# A nanobody against ribonuclease VapC5

Target, ribonuclease VapC5 from Nocardia: MTEPDNSFRHQAGLLDTCVCIDLPLIEEAALPIELRISTVTLAELGLGTAMAATAEELAIRTERLLEFEHAFDALPFSSTAARRFTSMSKLVVAAKRNPKPRRMDLMIAAIASANDLPLFTRNPDDFKGLEALLTVVAV

Starting nanobody (VHH): QVQLVETGGGLVQPGGSLRLSCTASGFISRNSFMTWYRQAPGKQRELVAVIILSDGNPNYTDSVRGRFTISRDNTKNMVYLQMNSLKPEDTAVYYCNVYGNSSWGQGTQVTVSS

Predicted complex (target, then binder):
């Protein structure tokens, strides 16, 4: 068994929404070979269009949504993801934290877990305590 | 910021073909993607085709699927749009851009007219 697993890139990984937005700023080597996104990220980007305050913001956010919709085949929030979300929520509550403020982030994490994908995030501390269910990669 | 230069537009008859080229100056991450857009007079810019630079995986809006092909040459920092079976409704200025870049090129005019 070879020990240098930490020296390779992951073959695939699920990006959280912040990584998607910041994609141009992230080193290629820090990301997986195959980028995956979730339908929850598409919903967050869509919320951004609904919340746009100006025509310019609306145009930018709409183009971003359409770009991601066309570039990626988004993974759904499946019934398996719902069960993983329940398990993750129980871990968060057991650690005396409230899962509600971060439920969209937990849904993305649940999708990653359901598909056996590492989750790539700018905010790894948001997922602490979930190591039994989820591999988290900080970028 | 990345600078984009679009070339290859022109006047063609319906059913004709054109090949557009997009040259990017500067560094672009292979994990990024590039998109062709078009804008007809008085209309909003619309997405036409997208390509992930690392694997060349393309996608298209429904109105051009099967007629247009996006491709890339990473060694030259170029992206192409092969447009076949052109229709009058494809008449527009065509632009390319890389995700996250706020600078636009001047575009290249495509006119499909008998």
């Amino acid at each position: 068994m070879t020990e240098p697993d930490n020296s390779f890139r992951h073959q695939a990984g699920l990006l959280d929404t912040c990584v998607c937005i910041d994609l141009p700023l992230i080193e290629e080597a820090a990301l997986p070979i195959e980028l995956r996104i979730s339908t929850v990220t598409l919903a967050e980007l869509g919320l951004g269009t609904a919340m746009a305050a100006t025509a310019e913001e609306l145009a930018i956010r709409t183009e971003r949504l359409l770009e991601f919709e066309h570039a990626f085949d988004a993974l759904p929030f499946s019934s398996t993801a719902a069960r993983r979300f329940t398990s993750m929520s129980k871990l968060v509550v057991a650690a005396k934290r409230n899962p509600k403020p971060r439920r969209m982030d937990l849904m993305i994490a649940a999708i990653a877990s359901a598909n056996d994908l590492p989750l790539f995030t700018r905010n790894p501390d948001d997922f602490k305590g979930l190591e039994a269910l989820l591999t988290v990669v900080a970028v | 910021q990345v600078q984009l230069v679009e070339t290859g537009g022109g006047l063609v008859q319906p059913g004709g073909s054109l090949r557009l080229s997009c040259t990017a100056s500067g560094f672009i991450s292979r994990n990024s993607f590039m998109t062709w857009y078009r804008q007809a007079p008085g209309k909003q810019r619309e997405l036409v085709a997208v390509i992930i630079l690392s694997d060349g995986n393309p996608n298209y809006t429904d109105s051009v699927r099967g007629r247009f092909t996006i491709s890339r040459d990473n060694t030259k920092n170029m992206v192409y749009l092969q447009m076949n079976s052109l229709k009058p409704e494809d008449t527009a200025v065509y632009y390319c851009n890389v995700y996250g870049n706020s600078s636009w090129g001047q575009g290249t005019q495509v006119t499909v007219s008998s």

The site centres on a target helix running through Glu63 to Ala71, with Phe72 just beyond it, and extends to a stretch from Cys20 to Leu35. In the starting design, binder Phe33, Tyr37, Arg45, Leu47, Val50 and Asn59 line the helix, and binder Ile52 meets target Phe72. Arg30 and Asn31 of CDR1 lie against target Glu28, while Tyr99 of CDR3 bridges the helix and the Cys20 end of the stretch.

Residues are numbered sequentially along each chain, not by an antibody scheme. All structures and binding effects described here are computed predictions, and none has been measured. Each step is compared with the reference, the best design up to that point.

## CDR1 and CDR2

Step 1 combines R30Y, F33I, D55N and N57R, and predicted affinity rises. Binder Ile33 keeps the phenylalanine's contacts with target Phe68, Ala71 and Phe72 but leaves Glu67, so its partners are now all nonpolar. Binder Tyr30 meets target Glu28 much as arginine did, and binder Arg57 only grazes target Ala71, Phe72 and Asp73. Position 55 has no lasting contact before or after. No single substitution can take the credit, and all four enter the reference.

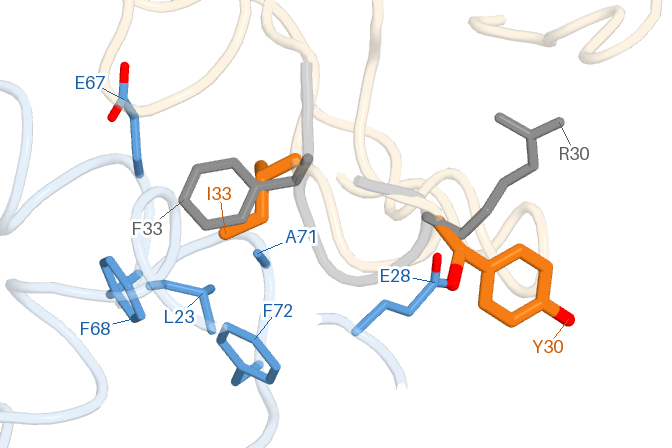
F33I and R30Y beside target Leu23, Glu28, Glu67, Phe68, Ala71 and Phe72, with old side chains gray, new ones orange and target residues blue. Here and below, any dashes link polar atoms that lie close in one sampled model; some don't hold up in repeat predictions, and the text doesn't count them.

Step 2, S54N, leaves predicted binding about the same. The asparagine hydrogen-bonds to the backbone of target Ile33, where serine had no steady partner, but binder Tyr30 loses its backbone hydrogen bond to target Glu28. The two effects may cancel, and Ser54 stays.

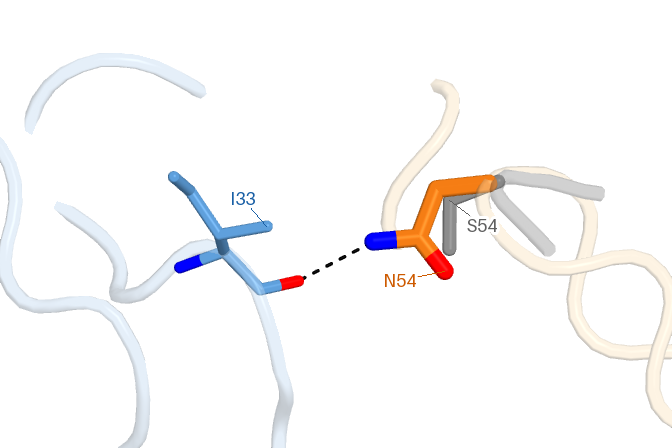
S54N beside target Ile33.

With I52L in step 3, predicted binding is stronger. Isoleucine touched target Ala71 and Phe72, whereas leucine touches only Phe72. Nearby, binder Arg57 gains a hydrogen bond to the backbone of target His70. Moving the side-chain branch outward may let CDR2 settle better on the end of the helix. Leu52 is carried forward.

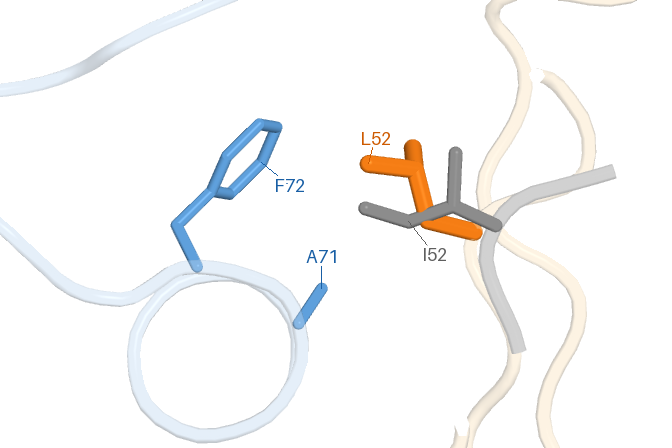
I52L beside target Ala71 and Phe72.

Step 4 is S29N, and predicted affinity hardly moves. Serine only brushed target Glu28, while asparagine hydrogen-bonds to the backbone of target Leu23 and Ile26. Binder Asn31 also gains a bond to the target Glu28 backbone, but binder Arg57 loses its bond to His70. That loss, together with the cost of taking polar groups out of water, may offset the gains. Ser29 remains.

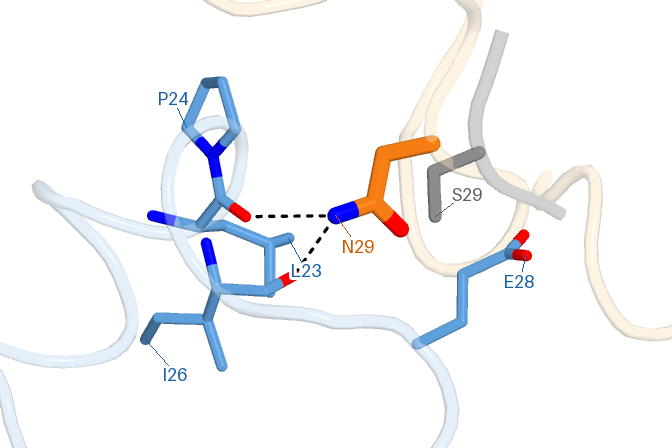
S29N with target Leu23, Pro24, Ile26 and Glu28.

In step 5, S32Y raises predicted affinity. Serine made no stable contact, but tyrosine reaches target Leu23, Glu28 and Leu31 and hydrogen-bonds to the backbone of Ile26 and Glu28. A ring with a polar tip seems well suited to this mix of leucines and accessible backbone. CDR1 also rearranges its contacts: Tyr30 moves from target Glu28 onto Pro24, Leu25 and Ile26, and Asn31 leaves target Leu31 and Leu35. Tyr32 joins the reference.

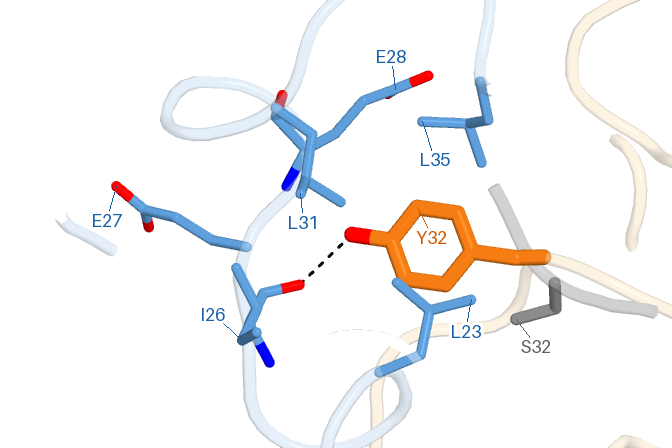
S32Y with target Leu23, Ile26, Glu27, Glu28, Leu31 and Leu35.

Step 6 introduces L52F, and predicted affinity falls sharply. Phenylalanine keeps the contact with target Phe72 and adds Leu35, yet binder Tyr30 comes away from target Pro24, Leu25 and Ile26. The larger ring may fit only at the expense of CDR1's placement. The reference keeps Leu52.

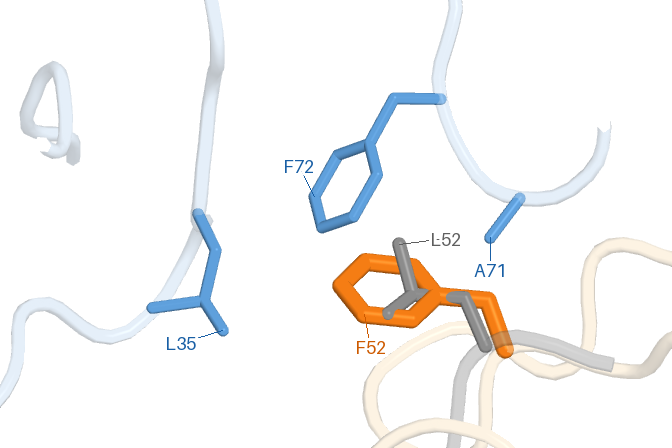
L52F beside target Leu35, Ala71 and Phe72.

## CDR1 and the target stretch around Glu28

Step 7, Y30L, gives weaker predicted binding. In the reference, Tyr30 lies along target Pro24, Leu25, Ile26 and Glu27, with a backbone-to-backbone hydrogen bond to Pro24. Leucine rests on target Glu28 instead. Binder Tyr32 gains target Pro24 but loses Glu28 and Leu31, which binder Asn31 now touches. Hydrophobic character alone appears insufficient to hold the loop's arrangement, and Tyr30 stays.

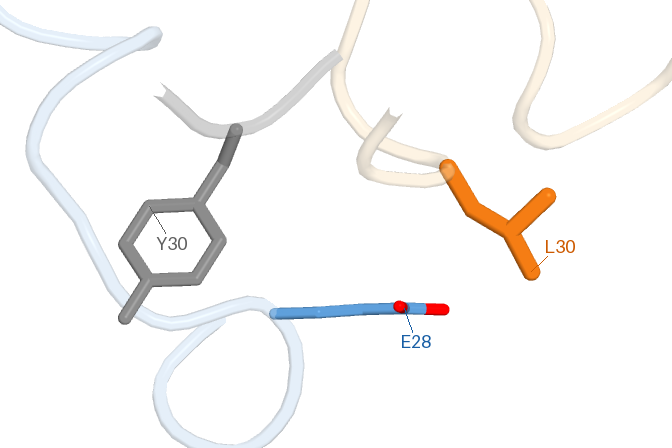
Y30L near target Glu28, with the old binder superimposed on the new pose.

Step 8 tries Y30F, and predicted affinity falls. Only a hydroxyl is removed, yet the ring trades the Pro24 to Glu27 stretch for target Arg9, Glu28 and Ile33. Binder Tyr32 loses target Leu23 and its hydrogen bonds to the target backbone. The hydroxyl may favor the reference arrangement, although no hydrogen bond from it to the target explains how. The substitution is dropped.

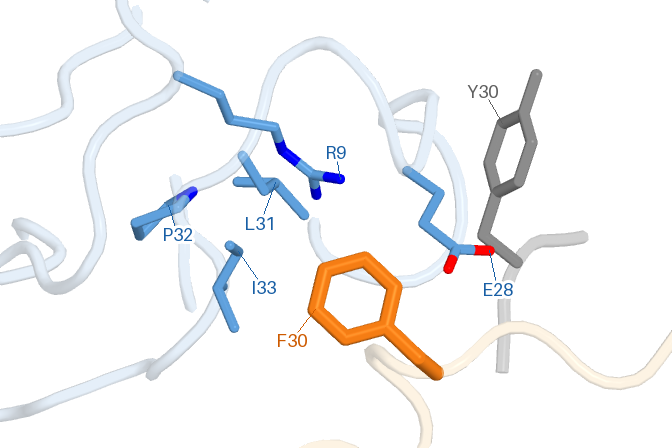
Y30F with target Arg9, Glu28, Leu31, Pro32 and Ile33, the old binder overlaid on the new pose.

Step 9 restores four starting residues through Y30R, Y32S, I33F and R57N, and predicted binding is weaker. Binder Arg30 returns to target Glu28, and binder Phe33 regains target Glu67 as binder Thr35 loses it. Ser32 makes none of the tyrosine's contacts. Asn57 lacks the arginine's contact with target Phe72 and its hydrogen bonds to the backbone of His70 and Ala71. New contacts from binder Asn31 to target Leu31, Pro32 and Leu35 apparently do not compensate. The loss cannot be divided among the substitutions, and none is kept.

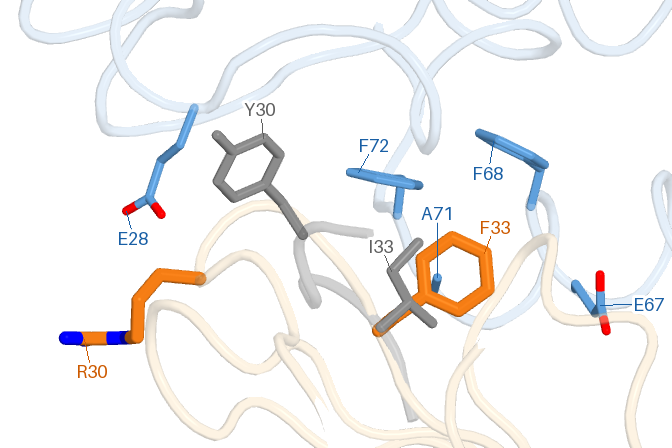
Y30R and I33F with target Glu28, Glu67, Phe68, Ala71 and Phe72, the old binder overlaid on the new pose.

With Y30S in step 10, predicted affinity falls. Serine hydrogen-bonds to target Glu28 but gives up the stretch that tyrosine covered. Binder Tyr32 again loses target Leu23 and its bonds to the target backbone, while binder Asn31 picks up target Leu31 and Leu35. This suggests that the two CDR1 tyrosines work together. The reference is unchanged.

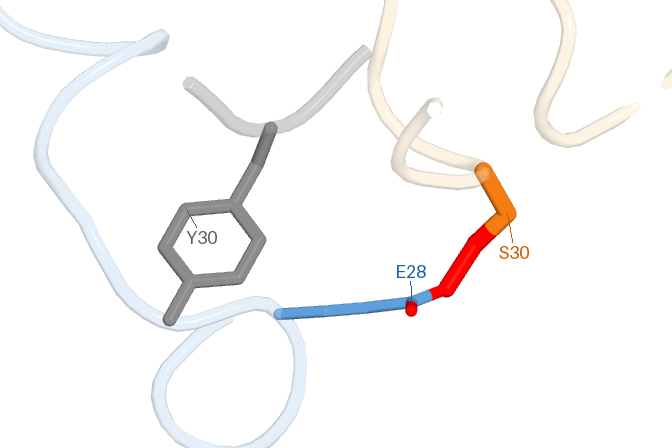
Y30S near target Glu28, with the old binder superimposed on the new pose.

## CDR3 and its neighbouring loops

Step 11 is Y99E, and predicted binding is much weaker. Binder Tyr99 sits among target Leu23, Pro24, Arg64 and Phe68, hydrogen-bonding to Arg64 and to the backbone of Cys20 and Ile21. The glutamate variant yields no reliable model of the complex, so its contacts cannot be read. A charge is plausibly costly in this partly nonpolar pocket, even with target Arg64 nearby. Tyr99 is retained.

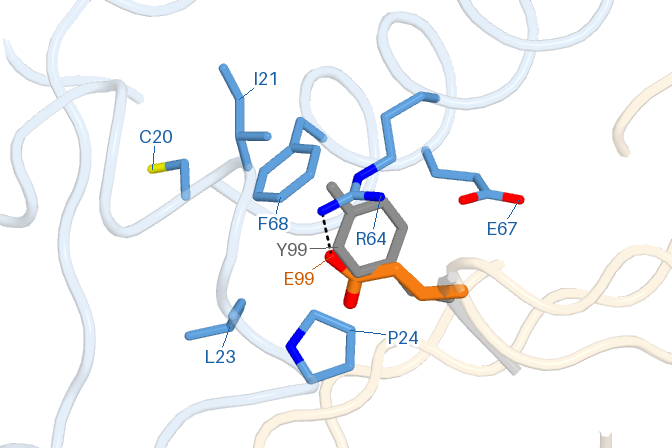
Y99E with target Cys20, Ile21, Leu23, Pro24, Arg64, Glu67 and Phe68.

In step 12, Y30R on its own lowers predicted affinity. Arginine lies against target Glu28, with no salt bridge, in place of the tyrosine's contacts from Pro24 to Glu27. Binder Thr35 also loses target Glu67. A positive charge near this acidic loop seems a poor exchange for the ring's broad contact, and Tyr30 stays.

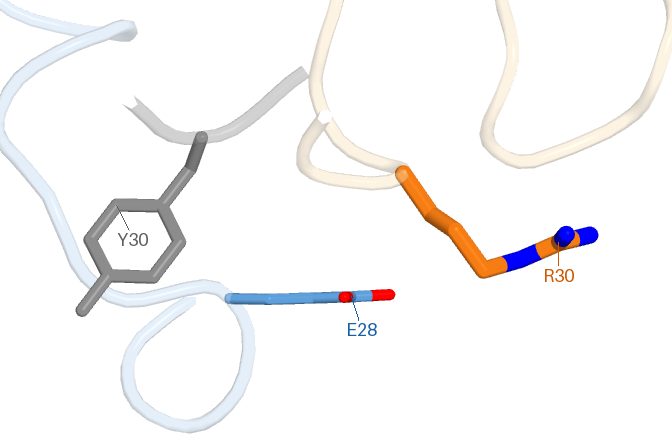
Y30R near target Glu28, the old binder overlaid on the new pose.

Step 13 combines S29Y, Y30F, R57L and Y99F, and predicted affinity falls steeply. Binder Phe99 still touches target Pro24, Arg64 and Phe68 but loses Leu23 and the tyrosine's hydrogen bonds. Binder Leu57 has no steady partner, and binder Ile33 loses target Phe68. Position 29 shifts from target Pro24 to Leu25. Here binder Phe30 keeps the backbone bond to target Pro24 and touches Ile26 and Glu27, so that placement does not strictly require a hydroxyl. The missing hydrogen bonds at 57 and 99 are plausible causes, but neither is isolated. The set is discarded.

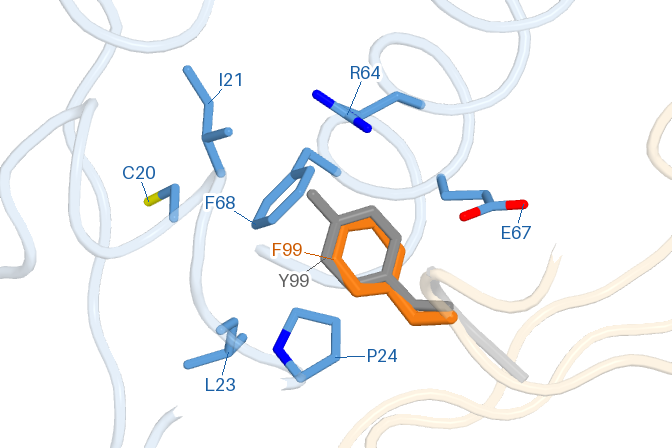
Y99F with target Cys20, Ile21, Leu23, Pro24, Arg64, Glu67 and Phe68.

After S29M in step 14, predicted binding is essentially unchanged. Methionine touches target Pro24 just as serine does, and its extra length finds no further partner. The reference keeps Ser29.

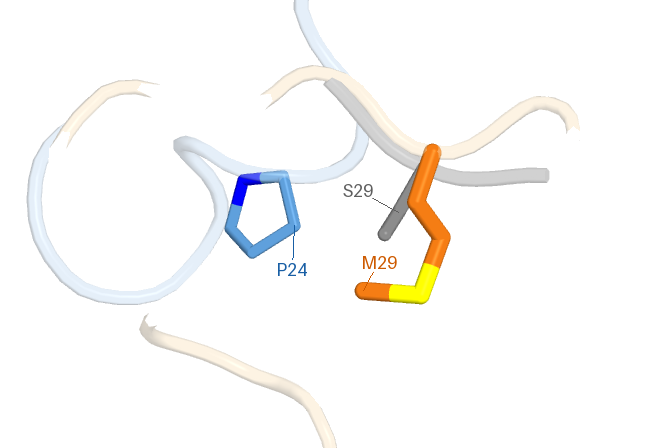
S29M beside target Pro24.

Step 15 brings in S29L, Y30P, R57L and Y99M, and predicted binding is far weaker. Binder Leu29, Pro30 and Leu57 all lack stable target contacts. Met99 lies on target Glu67, Phe68 and Ala71, without the tyrosine's hydrogen bonds or its reach to Cys20 and Ile21. Binder Tyr32 loses its bond to the target Glu28 backbone, and binder Tyr37 leaves target Glu63. With losses in all three CDRs, no one substitution can be blamed, and none is carried forward.

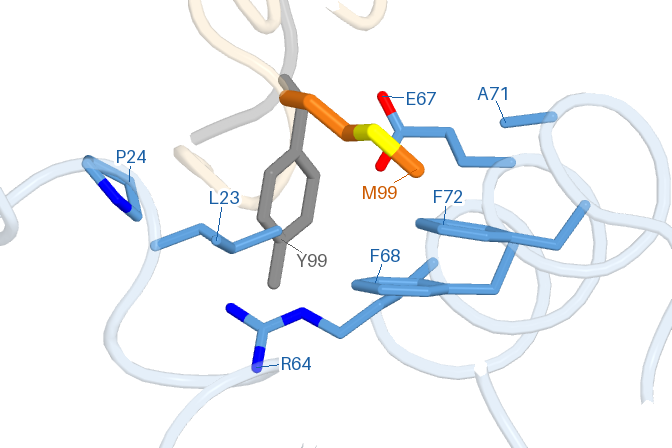
Y99M with target Leu23, Pro24, Arg64, Glu67, Phe68, Ala71 and Phe72.

With V50W in step 16, predicted affinity falls sharply. Valine fits against target His70 and Ala71, whereas the tryptophan variant cannot be placed on the target with confidence. There is probably too little room against the helix for an indole ring, though no contacts are available to confirm this. Val50 remains.

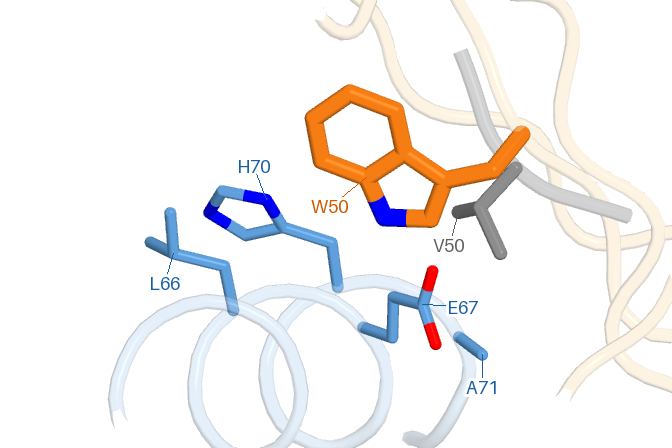
V50W with target Leu66, Glu67, His70 and Ala71.

Step 17, S29T, leaves predicted affinity about level. Threonine keeps serine's contact with target Pro24 and adds nothing new. Together with the asparagine and methionine results, this suggests a tolerant position at the rim of the interface. Ser29 stays.

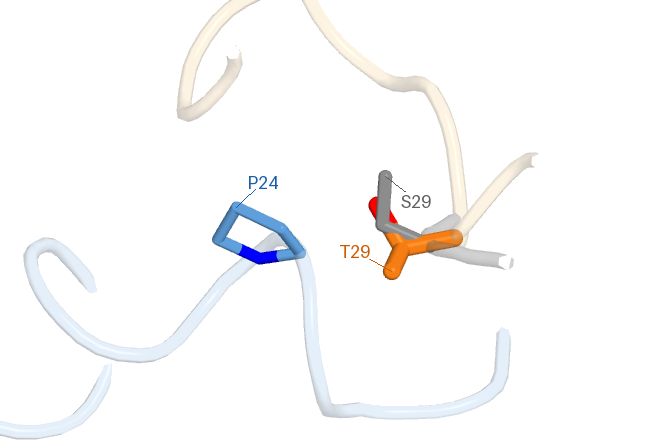
S29T beside target Pro24.

Step 18 is Y99V, and predicted binding is weaker. Valine touches only target Arg64 and Glu67 and makes none of the tyrosine's hydrogen bonds. Binder Tyr30 also loses target Leu25, Ile26 and Glu27. The short side chain seems unable to bridge the two parts of the site, which may loosen CDR1 as well. The reference keeps Tyr99.

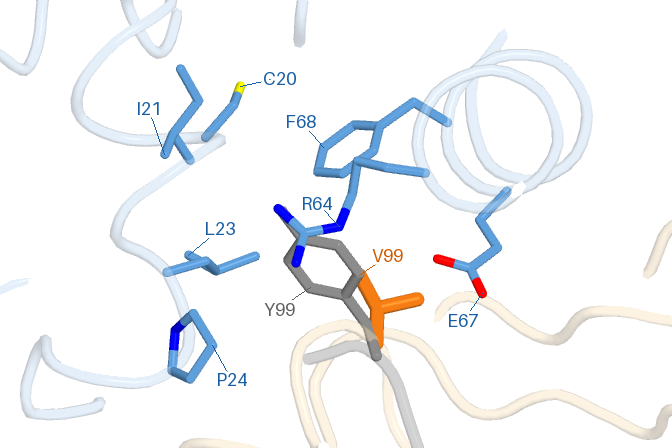
Y99V with target Cys20, Ile21, Leu23, Pro24, Arg64, Glu67 and Phe68.

## The whole interface

The best design is the reference reached in step 5, carrying R30Y, S32Y, F33I, I52L, D55N and N57R. Its predicted binding is much stronger than that of the starting nanobody, and its interface is modelled with confidence.

Final nanobody: QVQLVETGGGLVQPGGSLRLSCTASGFISYNYIMTWYRQAPGKQRELVAVILLSNGRPNYTDSVRGRFTISRDNTKNMVYLQMNSLKPEDTAVYYCNVYGNSSWGQGTQVTVSS

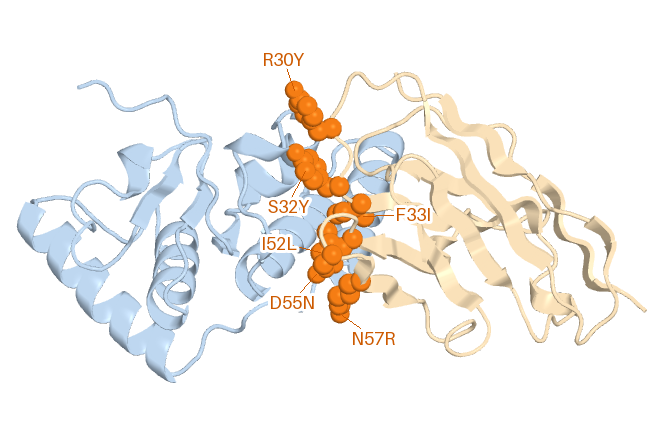
The final complex, with the target pale blue, the binder pale orange and the side chains that differ from the start as orange spheres.

The predictions favor three binder tyrosines on the target stretch from Cys20 to Leu31, where nonpolar side chains lie beside accessible backbone. Tyr99 ties the backbone of target Cys20 and Ile21 to Arg64 and Phe68 on the helix. Tyr32 reaches target Leu23 and Leu31 while bonding to the loop backbone, and Tyr30 covers target Pro24 to Glu27. Every replacement of Tyr30 or Tyr99 tried weakens predicted binding.

Around target Phe68 to Phe72, the predictions favor modest aliphatic side chains: valine at binder position 50 and leucine at 52. Binder Ile33 and Arg57 fit here too, the arginine bonding to the backbone at the end of the helix, although neither is tested alone. Binder Thr35, Tyr37, Leu47 and Asn59 complete the contact with the helix and are never varied.

The predictions argue against large aromatic rings at binder positions 50 and 52, and against an acidic or short side chain at 99. They show no clear benefit from the substitutions tried at 29 and 54, even where hydrogen bonds are added. They favor a new contact only when it is worth more than what the neighbouring residues give up.